# Antibody Fv variants against a bacterial DUF3764 domain-containing protein

The surface covered by the binder lay across helices and an adjoining strand of a bacterial DUF3764 domain-containing protein. The helices presented methionines among glutamates and a lysine, while the strand offered aliphatic side chains and backbone groups available for hydrogen bonding. The binder was an antibody Fv.

Target sequence: MRLLMNAELSKTYADWKKVYDGHKWARDEANMKEILVGWCEEDQRIHVCFEVESMEVMEKFMEKHAEVIASSGHKQETTVVKILSDS

Starting Fv: VH: QVQLVESGGGVVRPGRSLRLSCAASGFSMVFYDFNWVRQAPGKGLEWVAYISQSGKTKYYRDSVKGRFTISRDDSKNTLYLQMNSLRTEDTAVYYCARAFALYLPRGNLYQFLSVWGLGTTVTVSS VL: DIVMTQSPLSLSVTPGEPASISCRSSQSLVNSLGYNYLDWYLQKPGHSPQLLIYLASKRYSGVPDRFSGSGSGTEYTLKISRVEAEDVGVYYCMQQYEWPLTFGQGTKLEIK

Predicted complex (target, then binder):
């Protein structure tokens, strides 16, 4: 299934992306396969889409890695996670 | 290690007020929505109130609207339920529940009530 | 409000035997893309509730595979393939298709 996450940043996208890229090992451990990652100028938010085994993968990932996520500039209280259709 | 602990329950007369607290530990509240769920003695579960992760969206069951206020203080990692004008039918164990919220296709909110507190007892009697 | 009706309200099962619990909703809980807004919880004696099944059929992390959920629309079933002593407690279905969230009245599972 595909999960689309979006959120505001308190840092630049470049700063966030450096932390995000350095955290790939954690996504690999969780079987979170990146589909796309980017910055949207129109809404001023990051948008990240993952292929995951279940909806709870994101819940557990954020629980386990909250400190790294906070250090990236990801404004945690602005996080929205949506399920995309398969087609 | 992930835990929720309620406090602030007690025995009060009808018409009085209580403030429940729910202290979160082992995780940051900022990613999560929260619900209060209650259980009257010998009865089933009953949903009471909801608050979104931003704190801007709140819902209440009809029987508590205007009397109860859910709130959160993320800097203290604590959820609250202010209960005013208490009635005997509010007698219950009150649980806080952590919710990880998603928007399913067509924008419907879906939440996992995956972590529950230990409960705190509220008794309203004359 | 969506009314959730469980049956049976009480169930006594010999260890190692299967158990089945039904939950019926007063209106459909499925959206146009087939997602069922129905969860199952277990409250063990003296404990707070714990999530077992979400989206009608998906086991939450750490839940034994002897638990399974099925159903769609207005009819849902929780099955335990082989009941164990630790499975005793009260089982609740909950809908979250619309506010307010509503629970079934509960099904008490006991060991014979």
């Amino acid at each position: 299934m595909r999960l689309l996450m979006n959120a505001e940043l308190s840092k630049t996208y470049a700063d966030w992306k450096k932390v995000y890229d350095g955290h790939k090992w954690a996504r690999d451990e969780a079987n979170m396969k990146e589909i796309l990652v980017g910055w949207c100028e129109e809404d001023q938010r990051i948008h990240v889409c993952f292929e995951v085994e279940s909806m709870e993968v994101m819940e557990k990932f954020m629980e386990k890695h909250a400190e790294v996520i906070a250090s990236s500039g990801h404004k945690q209280e602005t996080t929205v996670v949506k399920i995309l259709s398969d087609s | 290690q992930v835990q929720l602990v309620e406090s602030g329950g007690g025995v009060v007369r009808p018409g009085r007020s209580l403030r429940l607290s729910c202290a979160a530990s082992g995780f940051s509240m900022v990613f999560y929505d929260f619900n209060w769920v209650r259980q009257a003695p010998g009865k089933g579960l009953e949903w009471v109130a909801y608050i979104s992760q931003s704190g801007k969206t709140k819902y209440y069951r009809d029987s508590v609207k205007g009397r109860f206020t859910i709130s959160r203080d993320d800097s203290k990692n604590t959820l609250y339920l202010q209960m005013n004008s208490l009635r005997t039918e509010d007698t219950a164990v009150y649980y806080c529940a952590r919710a990880f919220a998603l928007y399913l296709p067509r924008g419907n909110l879906y939440q996992f009530l995956s972590v529950w507190g230990l409960g705190t007892t509220v008794t309203v009697s004359s | 409000d969506i009314v959730m009706t469980q049956s049976p309200l009480s169930l006594s099962v010999t260890p190692g035997e299967p158990a089945s619990i039904s939950c019926r909703s007063s209106q459909s809980l499925v959206n146009s893309l087939g997602y069922n807004y129905l969860d199952w919880y277990l409250q063990k004696p003296g404990h707070s509730p714990q999530l077992l099944i979400y989206l009608a059929s998906k086991r939450y992390s750490g839940v034994p595979d002897r638990f399974s959920g099925s159903g769609s629309g207005t009819e849902y079933t929780l099955k335990i393939s082989r009941v164990e002593a630790e499975d005793v407690g009260v089982y609740y279905c909950m809908q979250q298709y619309e506010w307010p969230l509503t629970f079934g009245q509960g099904t008490k599972l006991e060991i014979k």

Structures and outcomes were computed rather than measured, with each mutation's effect inferred from how favorable the predicted interface was. Each mutant was built on, and compared with, the best design up to that point, called the baseline. Residues were numbered sequentially along each chain, not by an antibody scheme.

## The helix surface at target M55 and E56

Light-chain S61→P replaced a CDR-L2 serine that lay against target E56 and hydrogen-bonded to it through its backbone. With this mutation installed, the Fv was predicted to be a far inferior binder. No reliable binding pose was obtained. Proline lacks an amide hydrogen and restricts the backbone, so it probably removed the bond to the glutamate and may have distorted the loop.

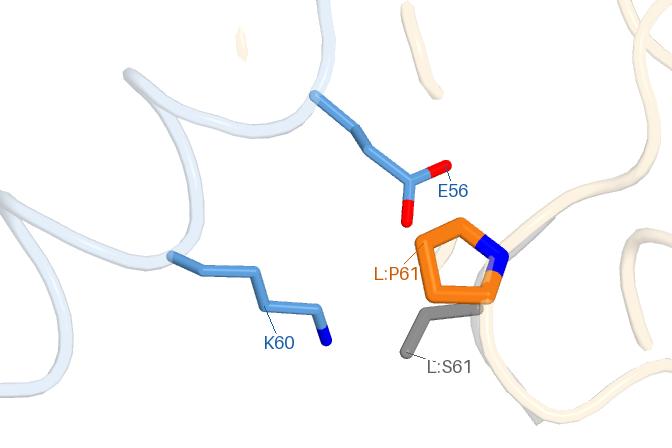
Light-chain S61→P, overlaid on the baseline pose, with the old side chain in gray, the new one in orange and target E56 and K60 in blue. Here and below, any dashes link polar atoms that lie close in one sampled model; the text counts only contacts that most of the models share.

Heavy-chain F112→N altered a CDR-H3 phenylalanine that rested on target M55 and E56. The mutation was expected to weaken binding severely. The Fv could no longer be placed with confidence, plausibly because a short polar amide made a poor partner for methionine.

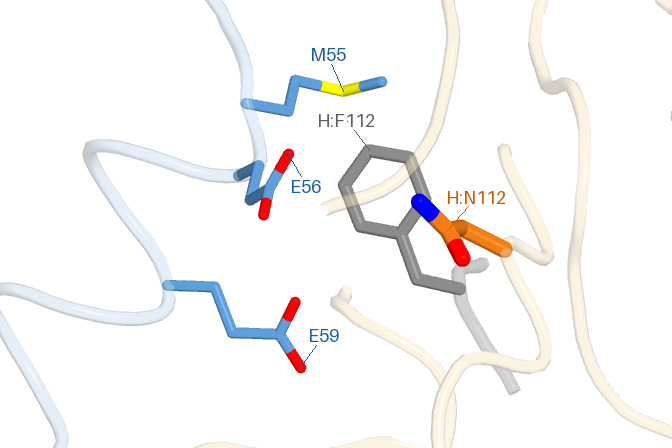
Heavy-chain F112→N beside target M55, E56 and E59.

Heavy-chain F112→L exchanged the same ring, with its contacts to target M55 and E56, for a branched aliphatic group. This mutant was modelled as a much stronger binder than the baseline and took its place. Leucine touched only target M55. Taken with the asparagine result, this suggested that the site needed a hydrophobic group but accommodated a compact one better than an aromatic ring.

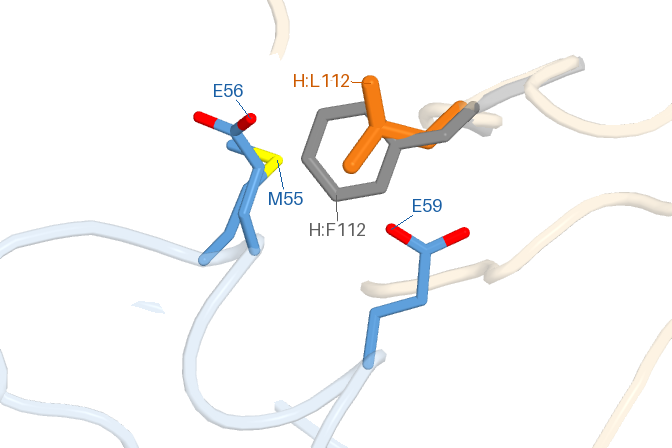
Heavy-chain F112→L beside target M55, E56 and E59.

## The acidic helix face and adjacent hydrophobic patch

Heavy-chain Y32→H changed a CDR-H1 tyrosine that hydrogen-bonded to the backbone of target E59 and E63. Against the baseline, its predicted binding was judged far worse. Histidine made no consistent target contact, probably because it could not reach as far as the tyrosine hydroxyl.

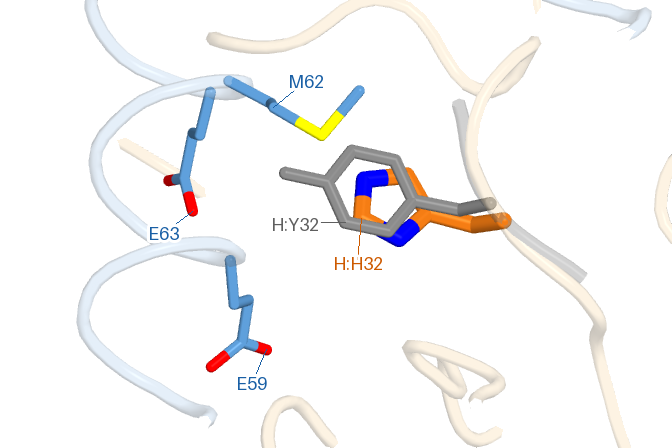
Heavy-chain Y32→H with target E59, M62 and E63.

Heavy-chain L102→H replaced a CDR-H3 leucine that bridged target M55 on the helix and V81 and I83 on the strand. According to the model, the mutation probably lowered affinity. Histidine kept all of these neighbors, so the likely cost lay in placing a polar ring among nonpolar side chains.

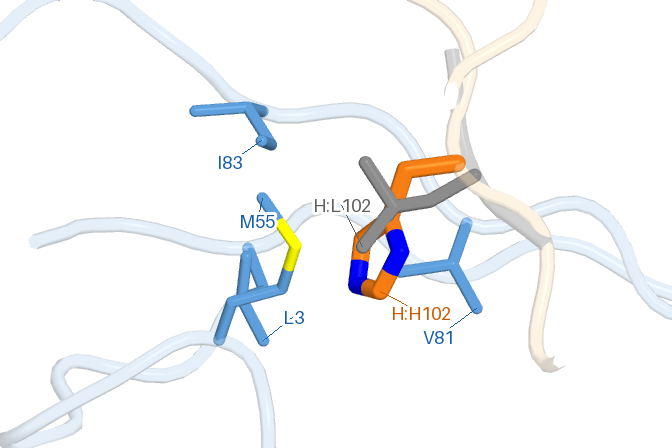
Heavy-chain L102→H among target L3, M55, V81 and I83.

Heavy-chain S114→Y enlarged a CDR-H3 serine that hydrogen-bonded to target E59. With tyrosine in place, the Fv was computed to be a markedly poorer binder. The complex had no well-defined pose, and the ring may simply have been too large for a space suited to serine.

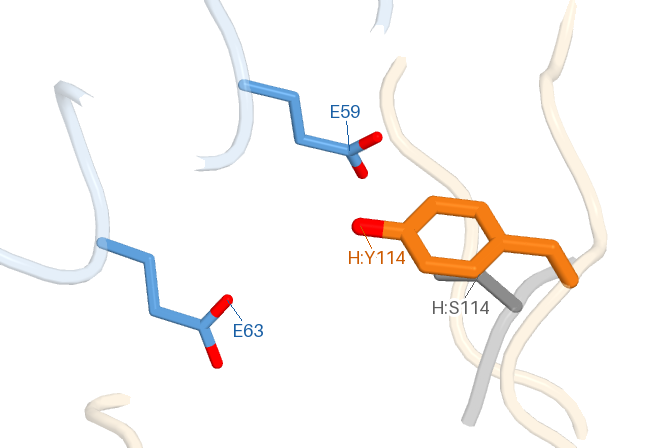
Heavy-chain S114→Y near target E59 and E63.

Heavy-chain Y32→K substituted a flexible cation for the tyrosine bonded to the backbone of target E59 and E63. This was expected to weaken binding greatly. No dependable pose emerged. As with histidine, loss of the tyrosine's backbone bonds was a plausible cause, and a positive charge near the glutamates apparently did not compensate.

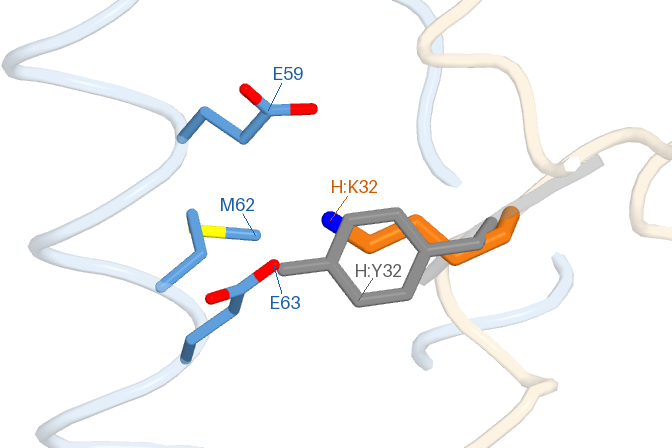
Heavy-chain Y32→K with target E59, M62 and E63.

Heavy-chain F100→P removed a CDR-H3 ring that lay across target M58, E59 and M62. The mutant was predicted to be a far weaker binder than the baseline. Its position on the target was uncertain. Proline would cover less of the methionine surface and could also have reshaped the loop.

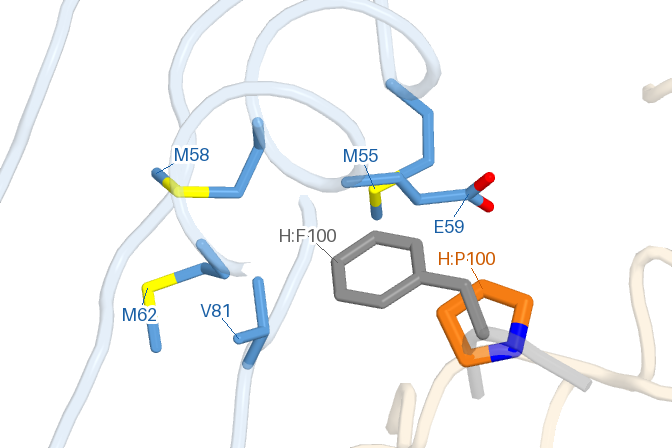
Heavy-chain F100→P among target M55, M58, E59, M62 and V81.

## The light-chain contact at target E56, E59 and K60

Light-chain Y60→F deleted the hydroxyl of a CDR-L2 tyrosine that rested on target E56 and hydrogen-bonded to E59 and K60. Compared with the baseline, its computed binding was worse. The ring stayed on target E56, but its hydrogen bonds were gone. Heavy-chain Y32 and light-chain Y54 also lost hydrogen bonds, although light-chain S61 gained one to target E56. The hydroxyl thus appeared to support a wider polar network.

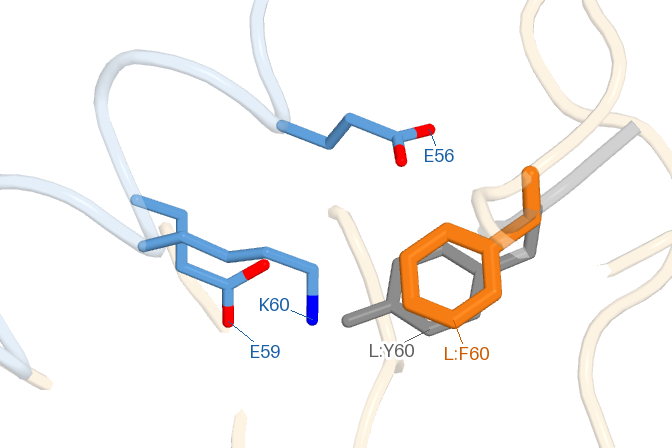
Light-chain Y60→F facing target E56, E59 and K60.

Light-chain Y60→R placed a charged group where the tyrosine had met target E56, E59 and K60. The model indicated a probable loss of affinity. Arginine formed a salt bridge with target E56 but, like phenylalanine, did not bond to E59 or K60, suggesting that the ion pair was worth less than the contacts it replaced.

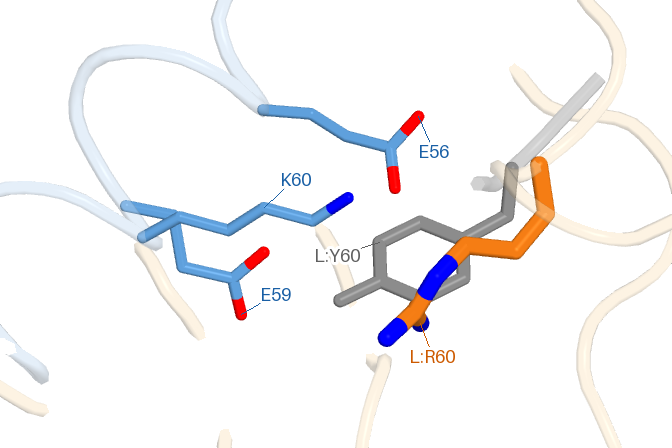
Light-chain Y60→R facing target E56, E59 and K60.

## The rim at target E77 and the methionine-rich center

Heavy-chain S54→D changed a CDR-H2 serine that only grazed target E77. With aspartate installed, the Fv was predicted to be a superior binder and became the baseline. The new residue likewise only brushed the glutamate. Elsewhere, light-chain S61 gained a hydrogen bond to target E56, and heavy-chain F100 lost contact with target M62. The local contacts did not explain the improvement.

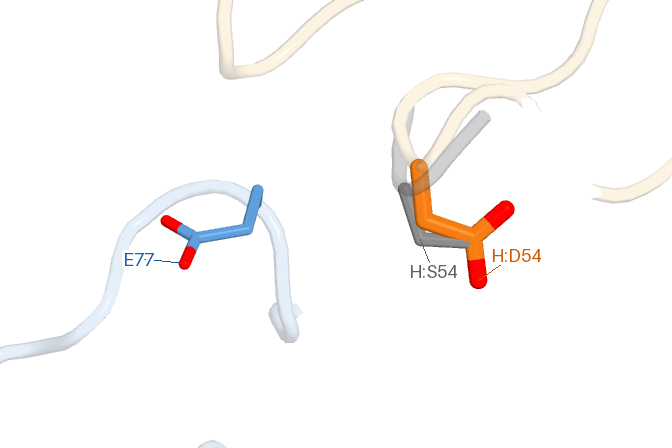
Heavy-chain S54→D next to target E77.

Heavy-chain F100→W enlarged the ring that now lay on target M58 and E59. The mutation was expected to impair binding substantially. Tryptophan additionally reached target M55, M62 and V81, and light-chain Y35 met target I83. However, hydrogen bonds were lost from heavy-chain Y32 to target E63 and from light-chain S61 to target E56. The added bulk may have pushed these polar contacts out of alignment.

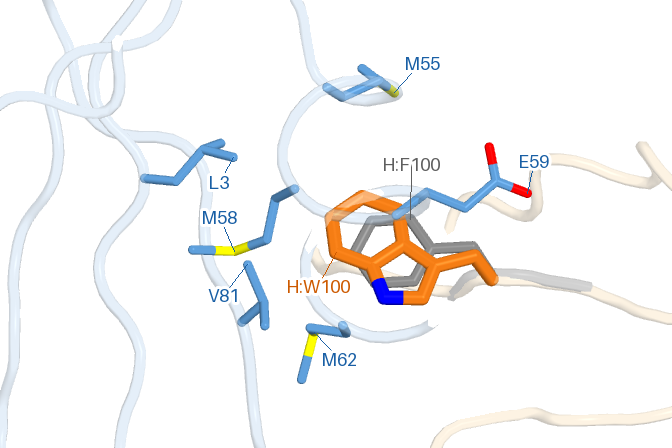
Heavy-chain F100→W among target L3, M55, M58, E59, M62 and V81.

Heavy-chain Q53→S shortened a CDR-H2 glutamine that hydrogen-bonded to the backbone of target Q76 and leaned on E77. This mutant was modelled as a stronger binder than the baseline and was carried forward. Serine still touched target E77 and now bonded to its backbone, while heavy-chain V30 and D54 also settled against that residue. The smaller side chain probably allowed a closer approach.

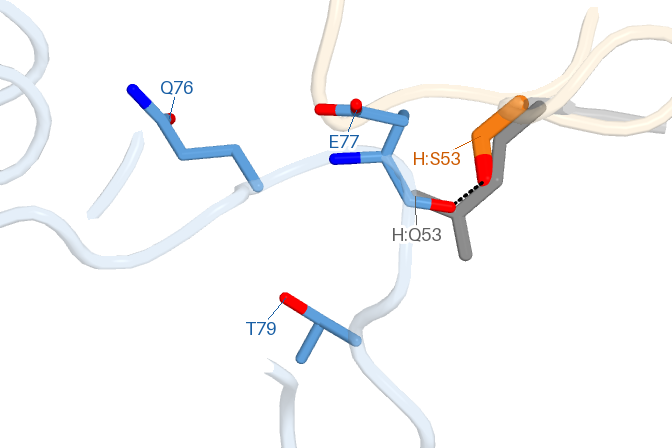
Heavy-chain Q53→S with target Q76, E77 and T79.

Heavy-chain S53→M then replaced that serine, with its bond to the target E77 backbone, by a longer nonpolar residue. Set against the baseline, its predicted binding was judged worse. Methionine contacted target E77 and T79 without the hydrogen bond. Heavy-chain F31 gained contacts, but heavy-chain V30 left target E77 and heavy-chain F100 left target V81. A small polar residue seemed the better fit here.

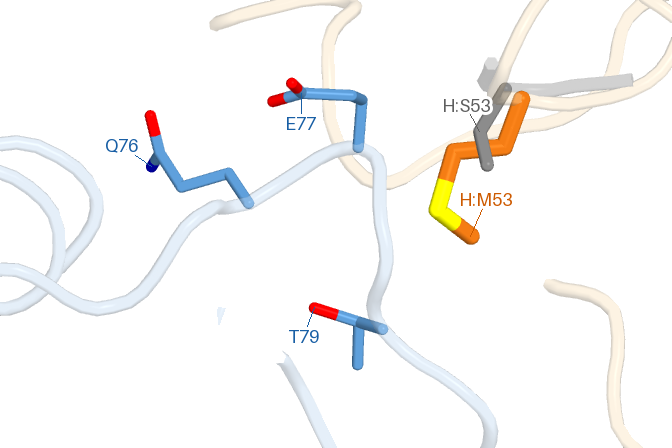
Heavy-chain S53→M with target Q76, E77 and T79.

## The ends of the target strand

Heavy-chain F31→A truncated a CDR-H1 phenylalanine that touched target M62 and T79. According to the model, affinity probably stayed about the same, and the baseline was retained. Alanine made only glancing contact with target M62 and Q76. Heavy-chain F100 gained target M62 while losing V81, which may have offset the missing ring.

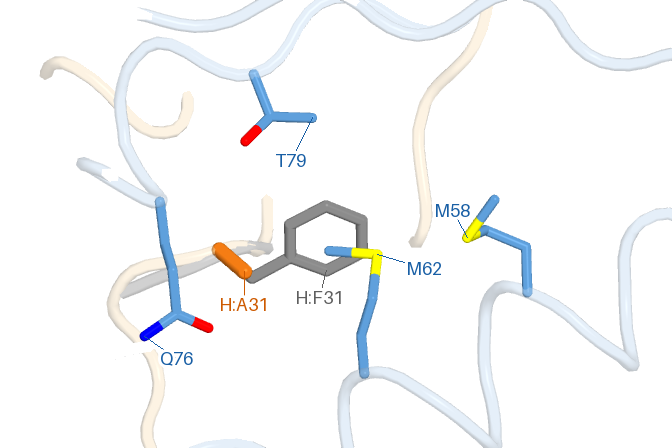
Heavy-chain F31→A near target M58, M62, Q76 and T79.

Heavy-chain P105→N changed a CDR-H3 proline that sat against target I83. With asparagine installed, the Fv was predicted to be an equivalent binder, and the mutation was not kept. Asparagine had no persistent target contact, but light-chain Y35 reached target I83, possibly standing in for the proline. Heavy-chain D54 gained a backbone bond with target E77, and the bond to target K60 passed from light-chain Y60 to light-chain S61.

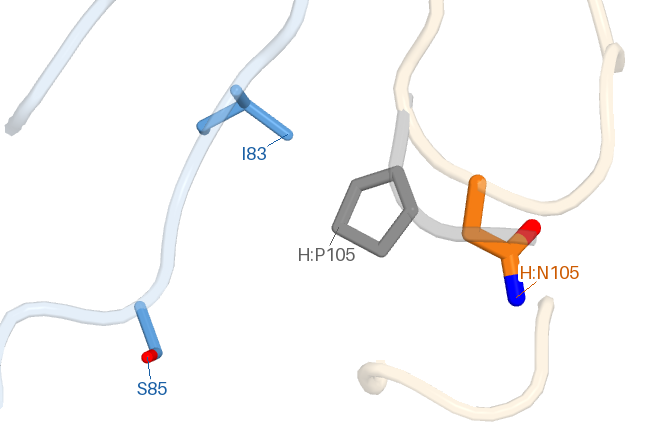
Heavy-chain P105→N beside target I83 and S85.

## The interface as a whole

The best design carried heavy-chain Q53→S + S54→D + F112→L. It was predicted to bind far better than the starting Fv, and its interface was modelled with confidence.

Final Fv: VH: QVQLVESGGGVVRPGRSLRLSCAASGFSMVFYDFNWVRQAPGKGLEWVAYISSDGKTKYYRDSVKGRFTISRDDSKNTLYLQMNSLRTEDTAVYYCARAFALYLPRGNLYQLLSVWGLGTTVTVSS VL: DIVMTQSPLSLSVTPGEPASISCRSSQSLVNSLGYNYLDWYLQKPGHSPQLLIYLASKRYSGVPDRFSGSGSGTEYTLKISRVEAEDVGVYYCMQQYEWPLTFGQGTKLEIK

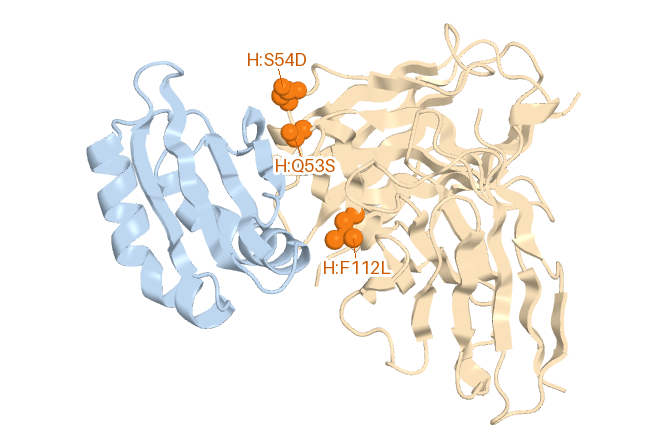
The final complex, with the target in pale blue, the Fv in pale orange and side chains that differ from the start as orange spheres.

The predictions favored well-sized hydrophobic side chains over the patch formed by target M55, M58, V81 and I83: phenylalanine at heavy-chain 100 and leucine at heavy-chain 102 and 112. Around it, they favored the hydrogen bonds made by heavy-chain Y32 and S114 and light-chain Y60 and S61 to the helix bearing target E56, E59, K60 and E63. Heavy-chain R98 formed salt bridges with that helix and heavy-chain Y103 paired with the strand backbone, although neither was varied. Near target E77, a small hydrogen-bonding residue was preferred at heavy-chain 53, and aspartate over serine at heavy-chain 54. Heavy-chain 31 and 105 each tolerated the one replacement examined.

The predictions disfavored polar residues on the hydrophobic patch, proline at heavy-chain 100 or light-chain 61, added bulk at heavy-chain 53, 100 or 114, and loss of the tyrosines at heavy-chain 32 and light-chain 60, even to cations facing the acidic helix. Overall, they rewarded hydrophobic packing that left the surrounding hydrogen bonds intact over simply touching more of the target.